# Editing a minibinder against flagellar FliJ

The target was the flagellar FliJ protein from Zetaproteobacteria.

Target sequence: MKLETSKLLTRLSEQERNKVETQLAELNDRKHTLEQQFLNSEAHIKQLNQQRDQAMRKRHSASLLQVFDTAFREQQNRLTSIKAGIKAMEVEKKDIFERLAKAQRTHYTYDSMHQKETKKQNRKDDLKAQRQMDDMVASRRSSSSV

Starting binder sequence: MKKSKKISKKTKKILLDFIAFLIDIIMEIYLEIYKADEESPSPITKAIKDLLSNFLEYLLKMMSILKK

Modelled complex:
């Protein structure tokens, strides 16, 4: 493989890997946000239970019980929606892992080829430089021997 | 910011090869556990899935750092 081709393929594969790494980071941030929202909803339900228990000690009315029942149902619906979102993100994360593992292997392969080609070129350059030095020394010796 | 470590090119290549091998193995195990958790969800299966997911992220980060 030519040196310039291996350099290009290494760069392109690195860009693809970085793109997928960014997608994983963005997904993890979104998942963290949903997990915080889940914890907040759980805490809210706990507060609603405490408020209902305190209210029940004083007076019972159908409208008061219905207000609490509506609030509990709204929070339960919210928890269900958040759980579904988190589960969907787990599927997305699995797909991103597959793509990222493939992108890492592709980049590693091209980077290894590029390093091998770079080493070959450096050896050629060193041999050429040594030959040029030897020629220069021989030329000086010829000039000075009159 | 300055470098705190120097690693020879040969040592770096050996580490990258090993990490790439681990990623392949752990990814296969993760996918099997993921499938098992979908078919028969349990707290143990979910915990193993999360552990493998975290380990894969760690290995991918290590590979990225070593390439510099």
């Amino acid at each position: 493989m030519k040196l310039e081709t291996s350099k290009l393929l290494t760069r392109l594969s690195e860009q693809e890997r970085n793109k997928v790494e960014t997608q994983l980071a963005e997904l993890n941030d979104r998942k963290h946000t949903l997990e915080q929202q889940f914890l907040n909803s759980e805490a809210h339900i706990k507060q609603l239970n405490q408020q209902r228990d305190q209210a029940m000690r004083k007076r019972h009315s159908a409208s008061l019980l219905q207000v609490f029942d509506t609030a509990f149902r709204e929070q339960q619906n919210r928890l269900t929606s958040i759980k579904a979102g988190i589960k969907a993100m787990e599927v997305e994360k699995k797909d991103i892992f597959e793509r990222l593992a493939k992108a890492q292997r592709t980049h590693y392969t091209y980077d290894s080829m590029h390093q091998k080609e770079t080493k070959k070129q450096n050896r050629k350059d060193d041999l050429k430089a040594q030959r040029q030095m030897d020629d220069m020394v021989a030329s000086r010796r010829s000039s000075s021997s009159v | 910011m300055k470098k705190s470590k120097k690693i020879s090119k040969k040592t770096k290549k050996i580490l990258l090869d090993f990490i790439a091998f681990l990623i392949d193995i752990i990814m296969e195990i993760y996918l099997e556990i993921y499938k098992a958790d979908e078919e028969s969800p349990s707290p143990i299966t979910k915990a193993i899935k999360d552990l493998l997911s975290n380990f894969l992220e760690y290995l991918l980060k290590m590979m990225s750092i070593l390439k510099k």

All structures and outcomes here were computed, not measured, by evaluating the interfaces of predicted complexes.

## 1. K46->Y and E57->T

With the starting design as the template, K46->Y and E57->T gave a poorer predicted binder. On the binder's second helix, K46 had formed a salt bridge with target E90, while E57 had touched target L24, hydrogen-bonded to N28 and paired with K93. The mutant could not be placed reliably, so neither edit could be singled out.

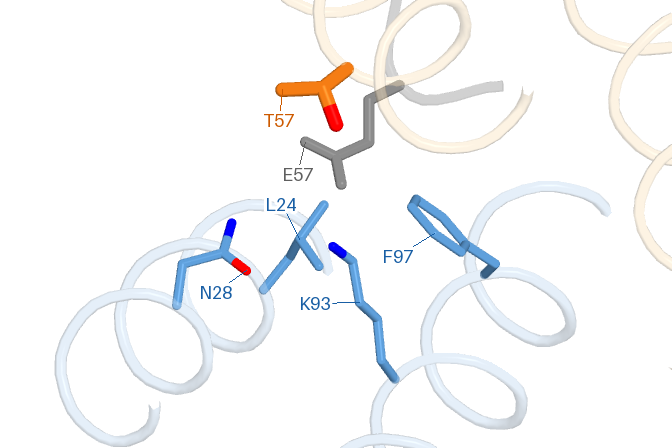
E57->T is shown with the old side chain in gray, the new one in orange, and target L24, N28, K93 and F97 in blue. In every panel, a dashed line is a polar contact in that particular model; a bond that most other predictions lack is treated as absent in the text.

## 2. L31->Q and Y34->P

After the first-helix edits L31->Q and Y34->P, predicted affinity fell sharply. Binder L31 had rested against target K94 and E98, and Y34 against E90, V91 and K94, with a hydrogen bond to the V91 backbone. No dependable complex emerged. Glutamine may have weakened the packing, and proline both removed a ring and risked distorting the helix.

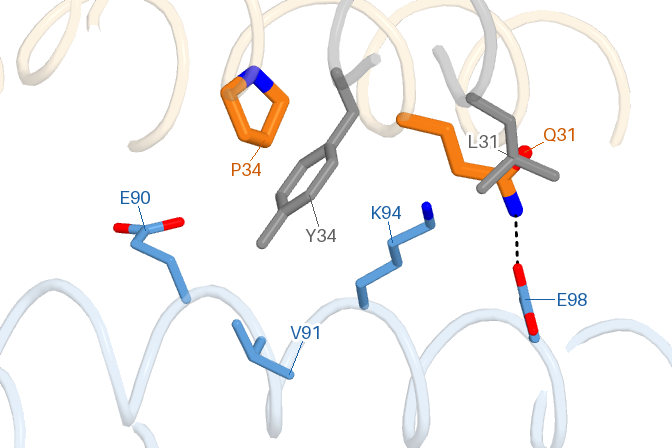
Y34->P and L31->Q appear with target E90, V91, K94 and E98.

## 3. Y30->W and E57->Y

The mutant carrying Y30->W and E57->Y was a poorer predicted binder. Binder Y30 had lain against target K94 and F97, and E57 had reached target L24, N28 and K93. Tryptophan may have been too bulky there, but the mutant's position was too uncertain to tell.

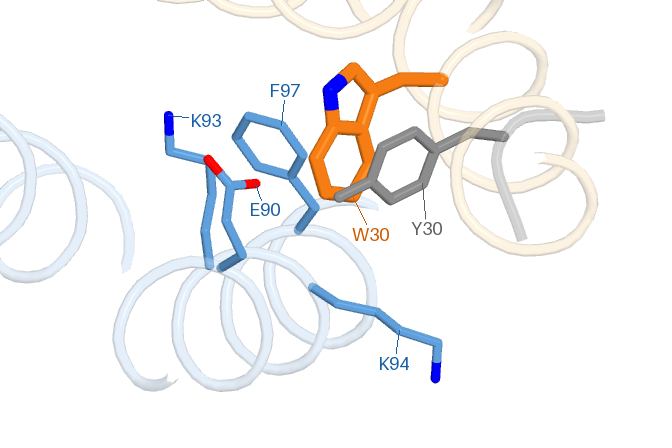
Y30->W is drawn beside target E90, K93, K94 and F97.

## 4. K49->H and M63->L

Combining K49->H with M63->L on the second helix lowered predicted affinity. Binder K49 had made a salt bridge with target E90, and M63 had contacted target Q104 and Y108. Histidine, being mostly neutral, would probably replace that bridge poorly, though there was no trustworthy pose to confirm this.

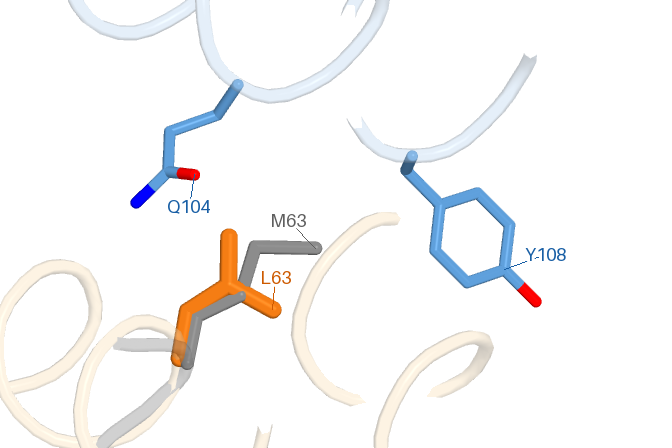
M63->L, overlaid on the template's pose, is shown with target Q104 and Y108.

## 5. K49->Y and L56->K

K49->Y and L56->K produced a much poorer predicted binder, with no well-defined placement. The first edit removed the charge that had paired with target E90. The second put a charge where leucine had packed against target F97, plausibly spoiling a hydrophobic contact.

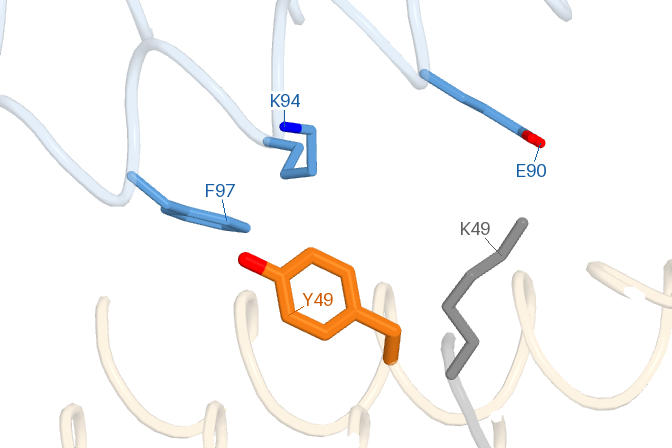
K49->Y, superimposed on the template's pose, appears with target E90, K94 and F97.

## 6. D24->A and S53->Y

With D24->A and S53->Y, predicted affinity fell steeply. Binder D24, on the first helix, had formed a salt bridge with target R105. S53, on the second, had hydrogen-bonded to target K93 and touched F97. Alanine offered little reach and tyrosine may have crowded the site, but the new contacts could not be modelled reliably.

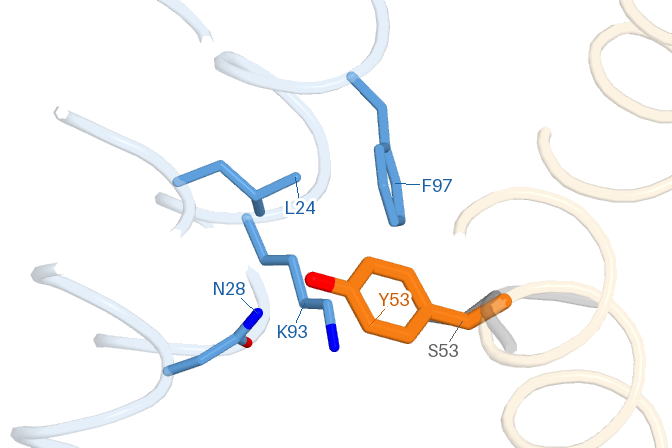
S53->Y is laid onto the template's pose near target L24, N28, K93 and F97.

## 7. K13->R and M63->R

K13->R together with M63->R made a better predicted binder, which became the template. Binder M63 had contacted target Q104 and Y108, whereas R63 formed a salt bridge with target E21 and lay against R17 despite their like charges. On the first helix, K13 had hydrogen-bonded to target Y108, but R13 only grazed Q115.

The binder also shifted. Its M27 gained packing against target L100 and Q104, and its E57 against N28, while its D17 lost contact with Y108 and its D24 lost the bridge to R105. The new bridge and packing may have outweighed those losses.

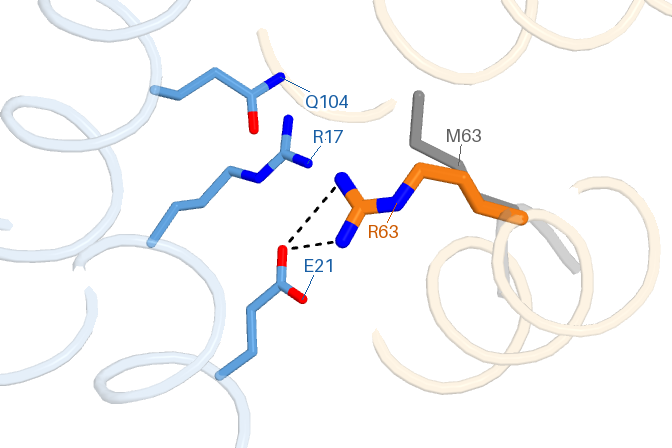
M63->R is shown with target R17, E21 and Q104, with the old binder laid onto the new pose.

## 8. R13->K and S53->R

When the reversal R13->K accompanied S53->R, predicted affinity fell. Either residue at binder position 13 merely brushed target Q115. Binder R53 traded serine's hydrogen bond to target K93 for packing and bridged to E90, but sat near the positive charges of target K31 and K93. Among other shifts, binder K46 lost its own bridge to E90. Repulsion and competition for that partner may explain the decline.

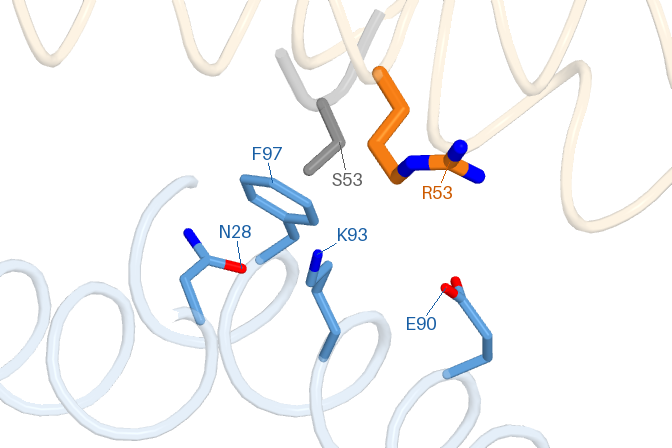
S53->R appears among target N28, E90, K93 and F97.

## 9. A20->P and I23->P

Two first-helix edits, A20->P and I23->P, yielded a poorer predicted binder. Both original residues had lightly touched target Q104. Neither proline kept a consistent contact, and binder M27 also lost its packing against Q104. Proline lacks the backbone hydrogen that a helix needs for bonding, so local distortion was a likely cause.

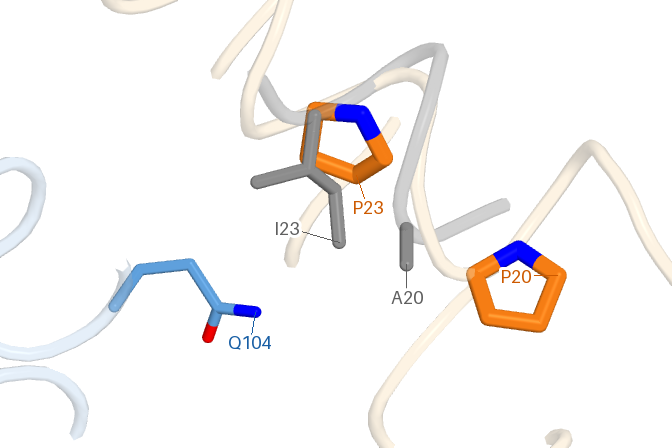
A20->P and I23->P are drawn with target Q104.

## 10. Y34->I and L60->V

Y34->I and L60->V caused a large fall in predicted affinity and left the docking uncertain. In the template, binder Y34 had leaned on target K94, and L60 on target E21. The shorter, beta-branched replacements may have failed to reach those partners or suited the helices less well.

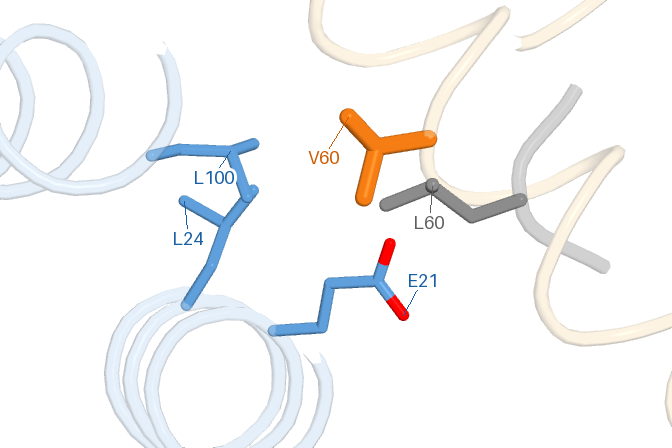
L60->V is shown near target E21, L24 and L100.

## 11. R63->K

The single edit R63->K made the template a poorer predicted binder. Binder R63 had paired with target E21 and rested on R17. Lysine kept the charge yet gave no reliable pose, which suggested that arginine's reach or its flat, hydrogen-bonding guanidinium group mattered too.

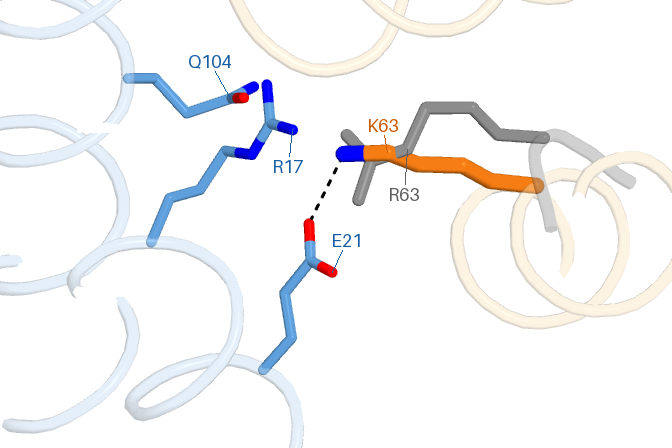
R63->K appears beside target R17, E21 and Q104.

## 12. K49->V and R63->F

For K49->V with R63->F, predicted affinity was far below the template's. The edits removed the binder charges that had paired with target E90 and E21, respectively. Losing salt bridges at both ends of the site was a plausible cause, although the mutant's own contacts remained unresolved.

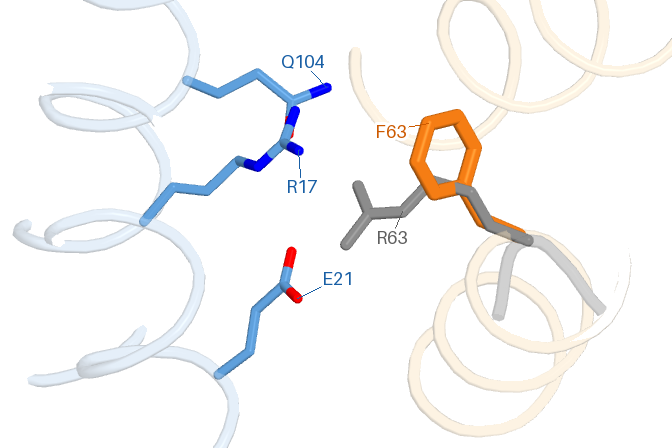
R63->F, overlaid on the template's pose, is drawn with target R17, E21 and Q104.

## 13. L31->Q and L56->Q

The mutant with L31->Q and L56->Q was a far poorer predicted binder and had no convincing placement. Binder L31 had packed against target E98, and L56 against F97. Glutamine is close to leucine in size but polar, so the result pointed to a need for hydrophobic character at one or both positions.

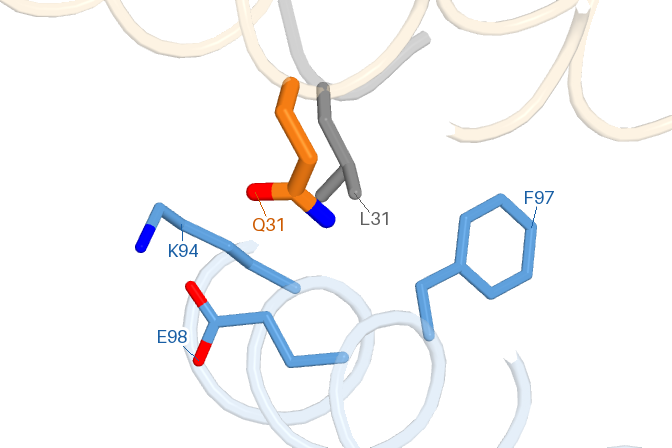
L31->Q is shown with target K94, F97 and E98.

## 14. M27->L

With M27->L alone, predicted affinity rose, and this mutant became the template. Binder M27 had contacted target L100, A101 and Q104. Leucine kept the first two and exchanged Q104 for F97, so its branched side chain probably fitted this hydrophobic patch better. Elsewhere, binder R63 gained a hydrogen bond to target Q104, and binder E57 lost its packing against N28.

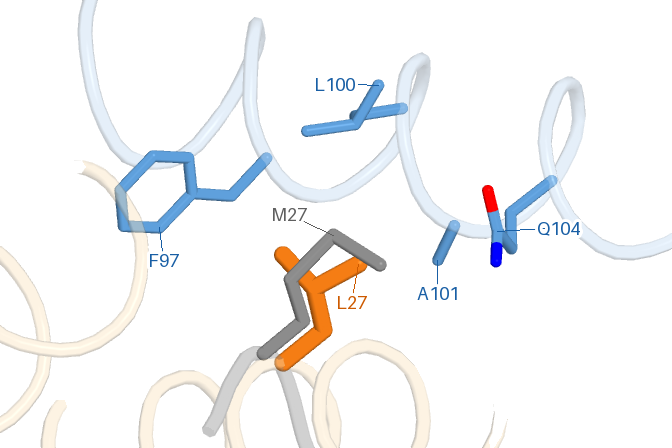
M27->L is drawn among target F97, L100, A101 and Q104.

## 15. D24->I and E57->F

D24->I and E57->F gave a better predicted binder, and both were carried forward. Binder D24 had only skimmed target Q104, whereas I24 packed against Q104, R105 and Y108. Binder F57 kept glutamate's contact with target L24 and replaced its hydrogen bond to N28 with packing.

Binder A20 also gained contact with target Y108, and L31 with F97, although L60 and R63 gave up some contacts. Replacing two acids with nonpolar side chains likely made these surfaces easier to bury, but neither edit was tested alone.

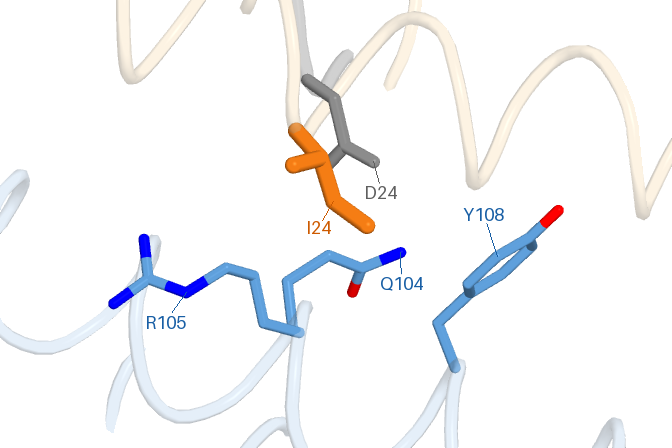
D24->I appears with target Q104, R105 and Y108.

## 16. Y30->F and L56->K

Y30->F and L56->K sharply lowered predicted affinity, so the template was retained. Binder F30 still packed against target F97, as tyrosine had, but K56 made only glancing contact with L24 and F97 in place of leucine's packing on F97. Despite gains elsewhere, binder S53 lost its hydrogen bond to target K93, and F57 lost contact with L24. Lysine was the likelier cause, since all three mutants with a polar residue at position 56 fared far worse, though each carried a second edit.

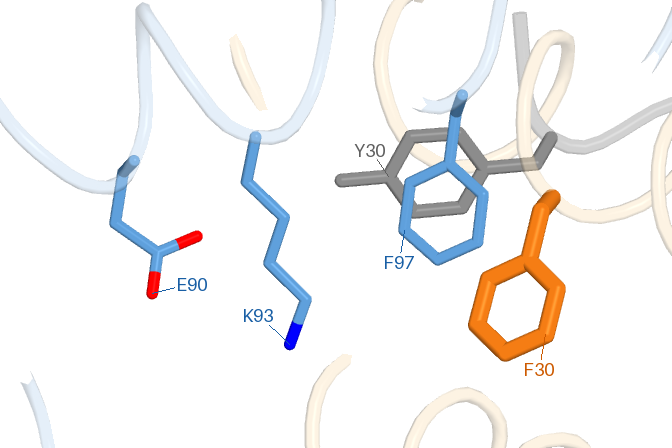
Y30->F is shown beside target E90, K93 and F97.

## The final design and what the target wants

Mutant 15 was the best overall and a far better predicted binder than the start. It carried K13->R, D24->I, M27->L, E57->F and M63->R.

Final binder sequence: MKKSKKISKKTKRILLDFIAFLIIIILEIYLEIYKADEESPSPITKAIKDLLSNFLFYLLKMRSILKK

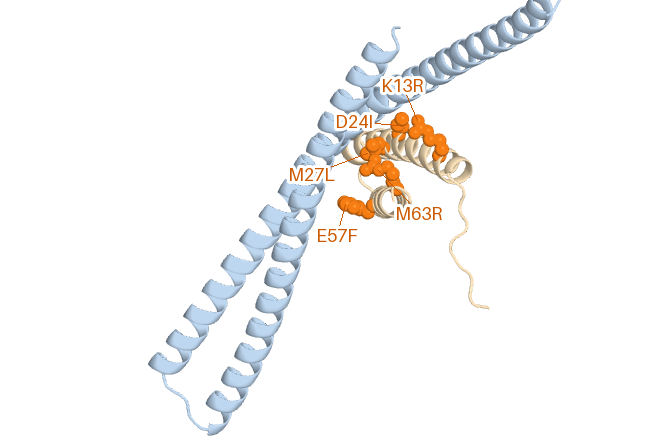
The final complex is shown with the target in pale blue, the binder in pale orange and the side chains that differ from the start as orange spheres.

The predictions favored a hydrophobic center around target F97, supplied by binder L27, Y30, L31 and L56, with leucine preferred to methionine at 27. Packing extended outward through binder Y34 against target K94, I24 against Q104, R105 and Y108, and F57 against L24 and N28. I24 and F57 were supported only as a pair.

Around that center, the models favored matched polar partners, most clearly arginine over lysine at binder position 63, opposite target E21. The small binder residue S53 hydrogen-bonded to target K93, while binder R13, E28 and K67 formed salt bridges with target D111, R105 and E14, respectively, although their separate value was untested.

On the evidence of paired edits, the predictions disfavored prolines in the first helix, polar replacements for binder L31 or L56, bulky residues at 53, shorter ones at 34 and 60, and the loss of lysine at 49.